Mutating a helical minibinder against human titin

Target sequence: GSSERPSPPVNLTSSDQTQSSVQLKWEPPLKDGGSPILGYIIERCEEGKDNWIHCNMKLVPELTYKVTGLEKGNKYLYRVSAENKAGVSDPSEILGPLTADDAFVE

Starting binder sequence: MAESPAEFIEEAYEFTQRQKPYLKTKKDYRQIFLVIYDQMLEEFGNPRFSEEELARYSEEFYELFQQGDKAAIYRFFERVLERLQ

Here is the predicted structure of the unmutated complex.
Amino acid sequence: GSSERPSPPVNLTSSDQTQSSVQLKWEPPLKDGGSPILGYIIERCEEGKDNWIHCNMKLVPELTYKVTGLEKGNKYLYRVSAENKAGVSDPSEILGPLTADDAFVE
Amino acid sequence: MAESPAEFIEEAYEFTQRQKPYLKTKKDYRQIFLVIYDQMLEEFGNPRFSEEELARYSEEFYELFQQGDKAAIYRFFERVLERLQ
Repeated sequence: GSSERPSPPVNLTSSDQTQSSVQLKWEPPLKDGGSPILGYIIERCEEGKDNWIHCNMKLVPELTYKVTGLEKGNKYLYRVSAENKAGVSDPSEILGPLTADDAFVE
Repeated sequence: MAESPAEFIEEAYEFTQRQKPYLKTKKDYRQIFLVIYDQMLEEFGNPRFSEEELARYSEEFYELFQQGDKAAIYRFFERVLERLQ
């Protein structure tokens, strides 16, 4: 039968922030749109800019992802979208800004 | 693990092309190249590039996408993959 895009992923959070990386975690869409979720797309954007760049080249099937390659001291926004065979969801609520810095760095 | 190097290269090219409207600076292109490089490591090999090598490849990646010669871009990706192996 026909299907539609998923609803957005929910409850996007972060942990393990460093100067160059951050661990993201989220929960699946409340509605899968009638087809299994194939995976997720993670995007980031520097605070104050409007250019969202994909963090992953291939869909992420898990509910967590380590973003790397962050520049120390920069502030980043994050969002996650889900994809099924019908297409890509609207993105999750935006997480951030989060500063690329160690949580324990003085 | 059925993806060939040629299939990977096509996907890496298309991945970059889809994002081009949002890629404004050399820094933006460097970020995309690093995503592709990390995926290359995951699928094909161990890390072998120094920071200086990554910077040079990232610059070449940017320059080639400004020129828009698809064949040259494919040859670039082939060189990068060969360097990893």

The target is a piece of titin, the giant elastic protein of muscle, and the binder has 85 residues. Every structure here is a model, and every verdict on binding is a prediction computed from the modeled interface, with nothing measured.

The site centers on a target loop that includes Asn51, Trp52, Ile53, His54, Cys55, Asn56, Met57 and Lys58. Nearby are the strand residues Arg44, Glu46 and Thr68, with Lys49 and Glu71 in loops. The starting binder meets this surface mainly with its first two helices. Its Phe8, Ala12, Phe15, Val35, Ile36 and Gln39 are among the side chains around target Met57, while its Glu3, Glu11 and Glu43 form salt bridges with target Lys58. Further along, binder Leu23, Asp28 and Ile32 lie against target Ile53, and binder Lys27 pairs with target Glu46 and Glu71.

Each round mutates the incumbent, meaning the best design so far, and is judged against it. Mutated positions always belong to the binder.

Round 1. Tyr22 to Asn, in helix 1, is predicted to be neutral. The tyrosine only grazes target Asn51 and Trp52, whereas the asparagine makes a hydrogen bond to the backbone of Trp52. An exposed polar group gives up bonds to water when it pairs with the target, which may be why the new bond brings no net gain. The starting design remains the incumbent.

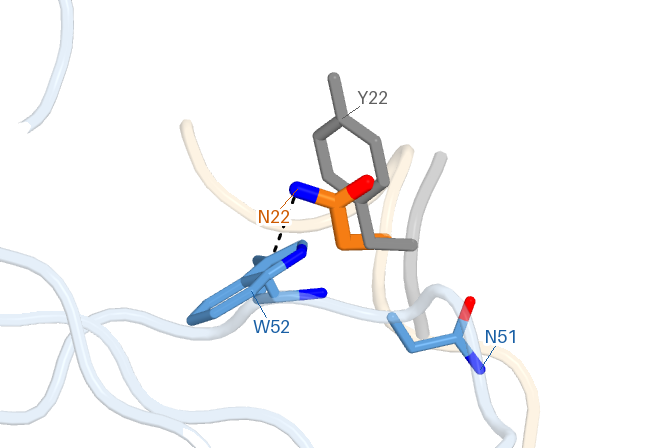
Tyr22 to Asn beside target Asn51 and Trp52, with the old side chain in gray, the new one in orange and the target's residues in blue. In every panel, a dashed line is a polar contact in that particular model; the text follows the consensus of the predictions, so the two can differ.

Round 2. Val35 to Ala, in helix 2, gives a better predicted binder. The valine rests against target Cys55, Asn56 and Met57, while the alanine just brushes Cys55 and Met57. Elsewhere, binder Gln19 loses its hydrogen bond to the backbone of target His54. Since the design improves despite giving up contact, a plausible reading is that a small side chain lets the helix sit more comfortably against the loop. Alanine also suits a helix better than beta-branched valine does. Ala35 is carried forward.

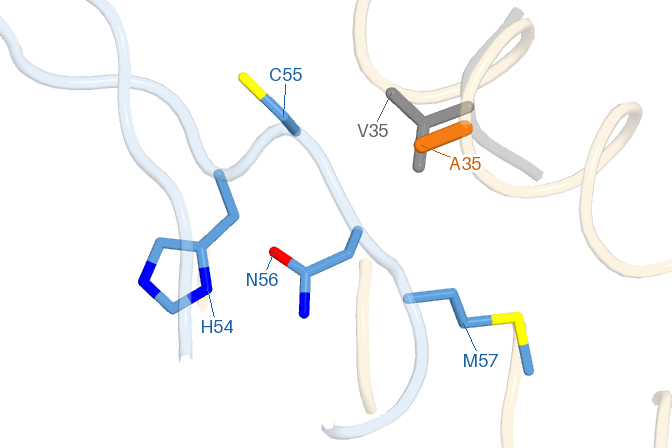
Val35 to Ala, with target His54, Cys55, Asn56 and Met57.

Round 3. With Ala35 to Asn, predicted affinity is lower. The asparagine makes fuller contact with target Cys55 and hydrogen bonds to its backbone, and the bond from binder Gln19 to target His54 returns. However, target Asn51 loses its hydrogen bonds to the binder's Tyr22 backbone and Asp28. The extra bulk may shift the binder enough to spoil contacts further along the loop, so Ala35 stays.

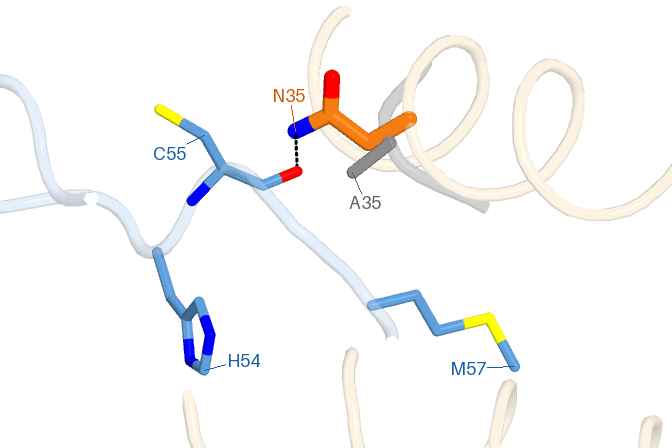
Ala35 to Asn, shown with target His54, Cys55 and Met57.

Round 4. Glu11 to Pro, in helix 1, is computed to be strongly unfavorable. The salt bridge to target Lys58 disappears, and the proline hardly reaches target Met57. The Gln19 bond to target His54 comes back, while the Tyr22 backbone bond to target Asn51 goes. Proline has no amide hydrogen to donate within a helix, so it probably distorts helix 1 as well as removing a useful charge. The incumbent keeps Glu11.

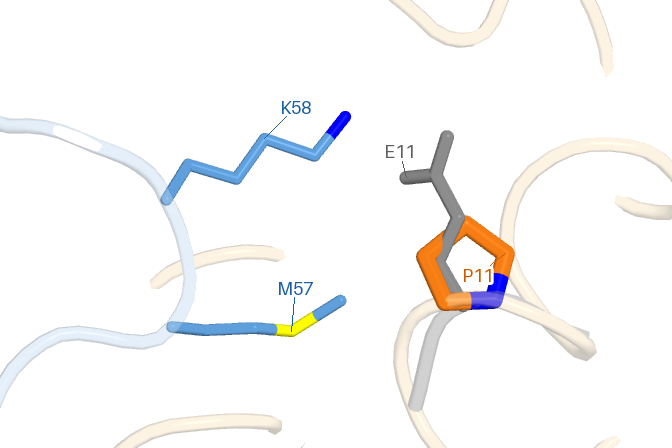
Glu11 to Pro near target Met57 and Lys58.

Round 5. The Ala35 to Ile variant is expected to be a weaker binder. Isoleucine sits more fully against target Cys55, and the Gln19 bond reappears. In exchange, binder Ala12 loses contact with target Met57, the Tyr22 backbone lets go of target Asn51, and binder Lys27 loses its salt bridge to target Glu71. Valine, asparagine and isoleucine all trail alanine here, which suggests that size matters more than polarity at position 35. Alanine is retained.

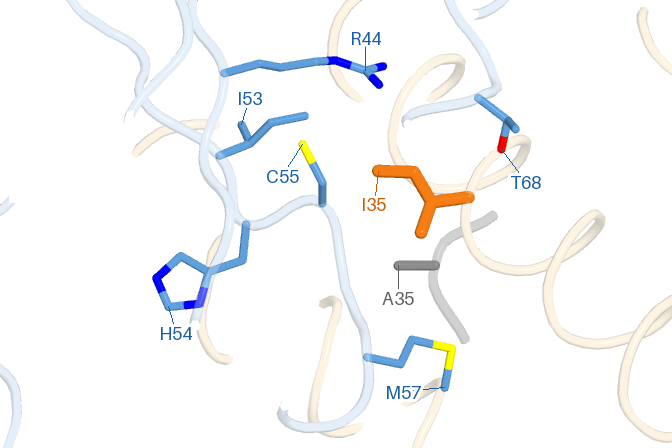
Ala35 to Ile among target Arg44, Ile53, His54, Cys55, Met57 and Thr68.

Round 6. Lys24 to Trp, in the loop between the first two helices, and Gln31 to Leu, in helix 2, together give a poorer predicted binder. Lys24 has only a glancing contact with target Asn51, and the tryptophan lies against target Ile53 instead. Leu31 touches target Arg44 and Gly69 but cannot keep the glutamine's hydrogen bond to Arg44. The Gln19 bond returns and the Tyr22 backbone bond is lost. Binder Lys27 also gives up its salt bridge to target Glu46, while moving clear of the like-charged target Lys49. The added hydrophobic contact apparently fails to cover the polar losses, though neither mutation can be blamed individually. Both are dropped.

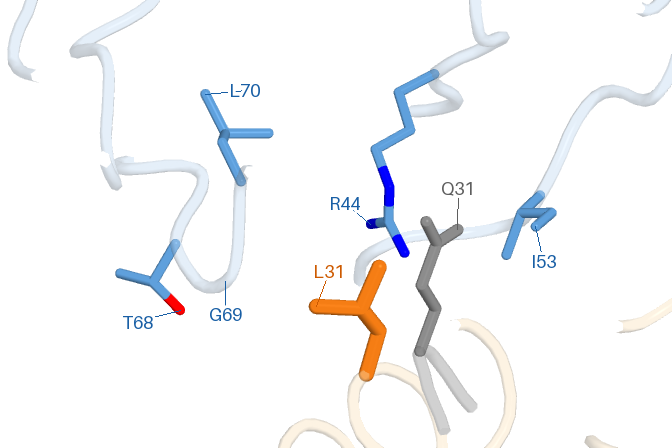
Gln31 to Leu, with target Arg44, Ile53, Thr68, Gly69 and Leu70.

Round 7. Glu11 to Arg is predicted to be deleterious. The arginine leans on target Met57, but it replaces a salt bridge partner of target Lys58 with a positive charge. As in round 6, the Gln19 bond is regained, the Tyr22 backbone bond is lost, and binder Lys27 parts from target Glu46 and Lys49. Arginine is comfortable in a helix, so the charge reversal is the likelier cause. The incumbent is unchanged.

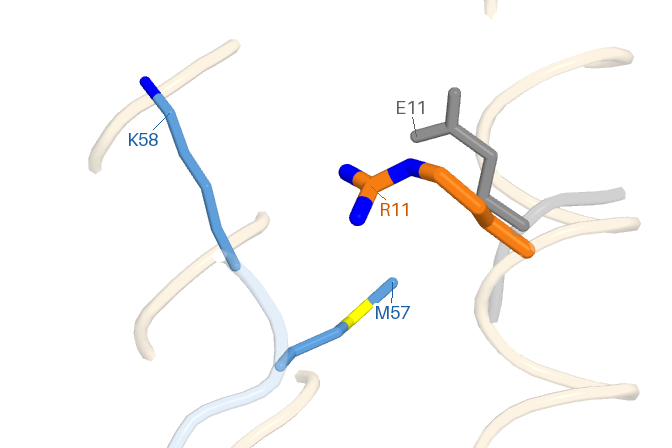
Glu11 to Arg beside target Met57 and Lys58.

Round 8. For Ala12 to Glu, in helix 1, predicted affinity is far lower. The alanine's methyl group sits against target Met57, but the variant cannot be placed reliably on the target, so its contacts are unknown. Presumably a longer, charged side chain does not fit the close, hydrophobic surroundings of the methionine. Ala12 is kept.

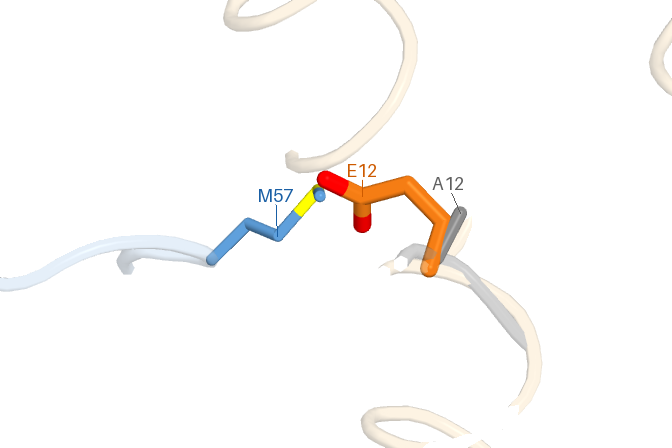
Ala12 to Glu next to target Met57, with the variant laid onto the earlier design's pose.

Round 9. Glu11 to Tyr is computed to be unfavorable. The tyrosine lies along target Met57 and Lys58 and hydrogen bonds to the Met57 backbone, and the Gln19 bond is restored. It looks like a richer interface, yet the salt bridge to Lys58 is gone. Proline, arginine and tyrosine all share that loss, which points to the negative charge as the valuable feature of position 11. The glutamate stays.

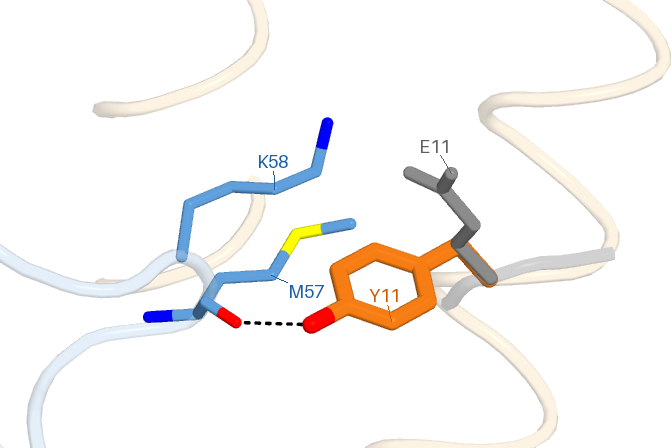
Glu11 to Tyr, shown with target Met57 and Lys58.

Round 10. Ile36 to Asn, in helix 2, gives a much poorer predicted binder. Isoleucine presses against target Met57, and the shorter, polar asparagine scarcely reaches it. The Gln19 bond returns again without rescuing the design. Together with round 8, this suggests that the methionine needs close nonpolar neighbors. Ile36 is retained.

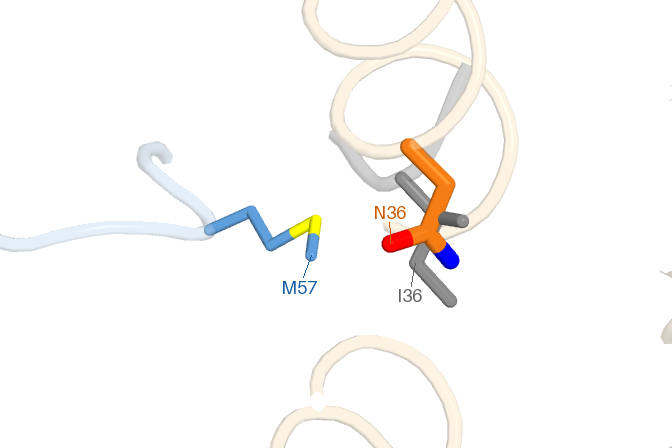
Ile36 to Asn beside target Met57.

Round 11. With Thr25 to Ser, in the loop before helix 2, predicted affinity is higher. Neither residue makes a lasting contact with the target, but the neighboring binder Lys24 now rests against target Asn51. Removing the threonine's methyl group may let the loop settle differently, although the contacts offer only this indirect clue. Ser25 joins Ala35 in the incumbent.

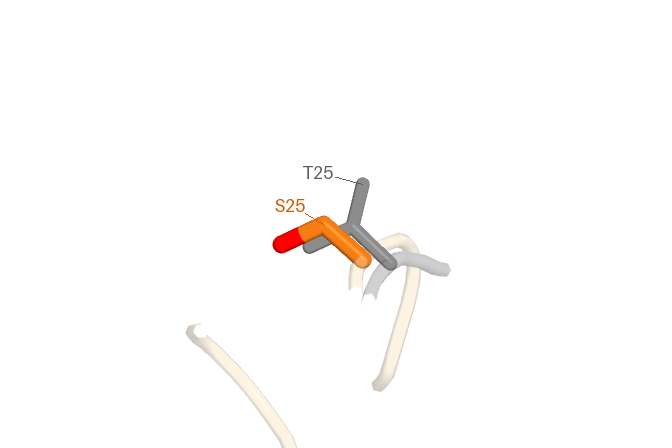
Thr25 to Ser, with no target residue close enough to be drawn.

Round 12. Met40 to Ala, in helix 2, is predicted to be strongly deleterious. Neither side chain is in steady contact with the target, yet binder Lys24 loses its contact with target Asn51, and binder Ala35 loses one that it makes with target Asn56 in the incumbent. The methionine may help support the binder's own fold, so that shortening it disturbs the binding face from behind. Met40 stays.

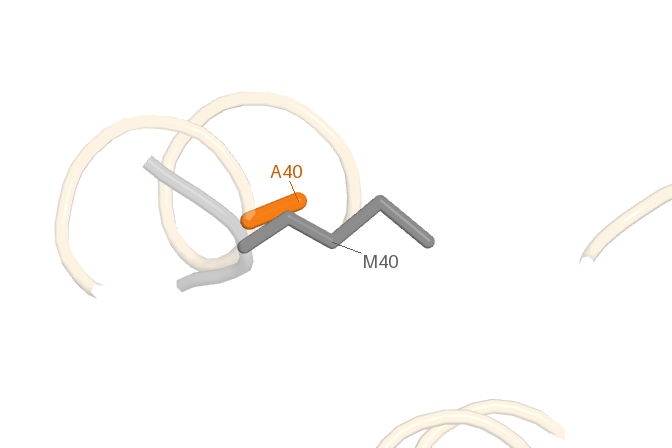
Met40 to Ala, with no target residue near enough to appear.

Round 13. The variant combining Gln31 to Val with Ile32 to Thr, both in helix 2, is expected to be a stronger binder. Valine keeps the glutamine's contacts with target Arg44 and Ile53 but gives up the hydrogen bond to Arg44. Threonine only skims target Ile53, where the isoleucine made firm contact. These losses do not explain the gain, though two smaller side chains might ease the helix's approach. The credit cannot be divided between the mutations, and both are carried forward.

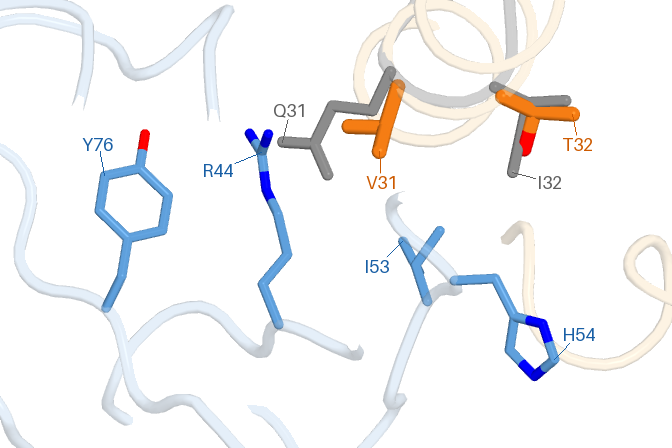
Gln31 to Val and Ile32 to Thr, with target Arg44, Ile53, His54 and Tyr76.

Round 14. Gln19 to Met, in helix 1, combined with Asp38 to Glu, in helix 2, leaves predicted affinity about the same. Methionine lies against target His54 just as glutamine does, and both acidic side chains make only marginal contact with target Thr68. Each replacement appears to do the same job as the original, and neither is adopted.

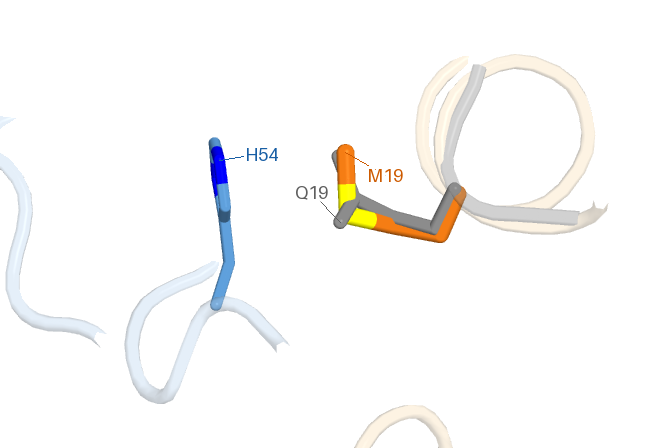
Gln19 to Met beside target His54.

Round 15. Gln19 to Met paired with Gln67 to Ala, in helix 3, is computed to be neutral. Position 19 again keeps its contact with target His54, while position 67 has no persistent target contact as either residue. With the interface so little altered, the incumbent stands.

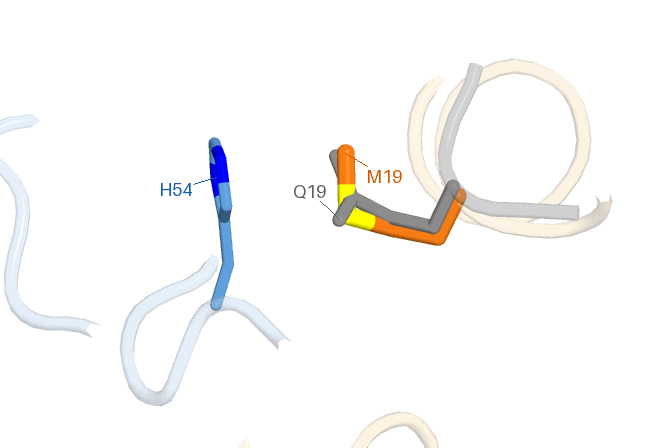
Gln19 to Met, shown against target His54.

Round 16. Phe8 to Tyr, in helix 1, together with Lys27 to Arg, in helix 2, gives a poorer predicted binder. Both aromatic rings contact target Met57. The arginine keeps the salt bridge to target Glu46 and remains near target Lys49, but it now touches target Glu71 without forming a salt bridge. The Gln19 bond to target His54 reappears. The missing ion pair is a reasonable suspect, as is the new hydroxyl near the methionine, and this round cannot separate them. Neither mutation is kept.

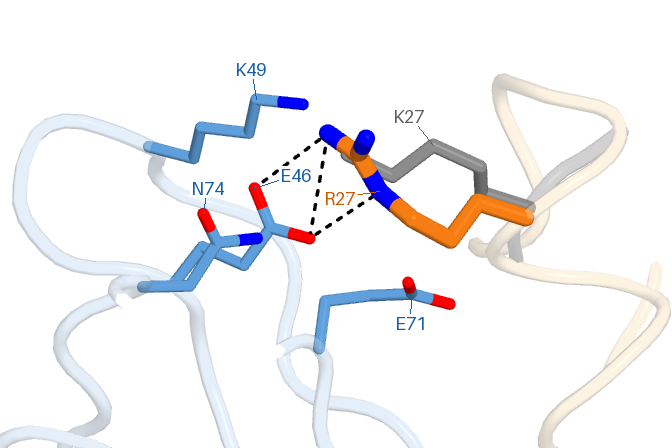
Lys27 to Arg among target Glu46, Lys49, Glu71 and Asn74.

Round 17. Gln19 to Met on its own is predicted to be neutral. Contact with target His54 persists, although binder Phe15 no longer rests on target Asn56. This agrees with rounds 14 and 15, and suggests that a long side chain can cover the histidine whether or not it carries an amide. The incumbent keeps Gln19.

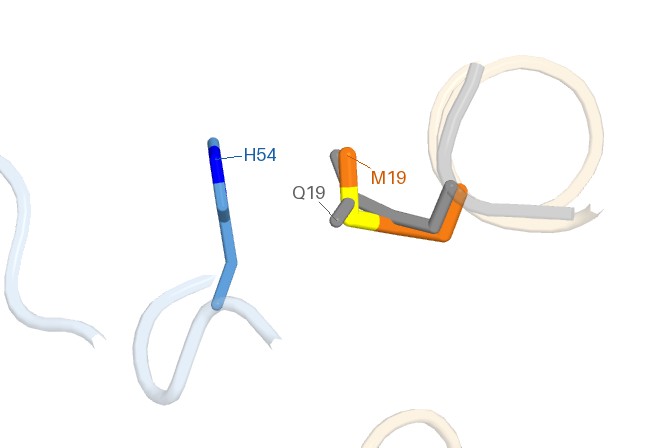
Gln19 to Met as a single mutation, with target His54.

The best design overall is the one from round 13, carrying Thr25 to Ser, Gln31 to Val, Ile32 to Thr and Val35 to Ala. It is a far better predicted binder than the start, and its interface is modeled with confidence.

Final binder sequence: MAESPAEFIEEAYEFTQRQKPYLKSKKDYRVTFLAIYDQMLEEFGNPRFSEEELARYSEEFYELFQQGDKAAIYRFFERVLERLQ

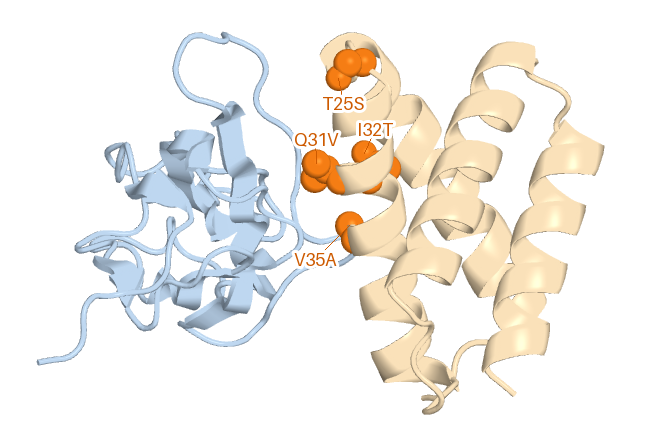
The whole final complex, with the target in pale blue, the binder in pale orange and the side chains that differ from the start as orange spheres.

For this target, the predictions favor a close hydrophobic fit around Met57, supplied by binder Phe8, Ala12, Phe15 and Ile36, with Gln39 alongside. They also favor negative charge near target Lys58, especially at binder position 11, accompanied by Glu3 and Glu43. Position 35 does best as a small alanine facing the target loop. At the other end, the best models have binder Lys27 bridging target Glu46 and Glu71, and the binder's Tyr22 backbone and Asp28 bonding to target Asn51. Serine is preferred at 25, as is the Val31 and Thr32 pair beside target Ile53, while position 19 accepts glutamine or methionine.

The models argue against charge at binder position 12, a short polar residue at 36, extra bulk at 35, losing the acid at 11 (above all to proline), and trimming Met40 even though it lies off the interface. They also give little reason to chase hydrogen bonds for their own sake. The bond from binder Gln19 to the target His54 backbone turns up in many weaker predicted binders and is absent from the best one.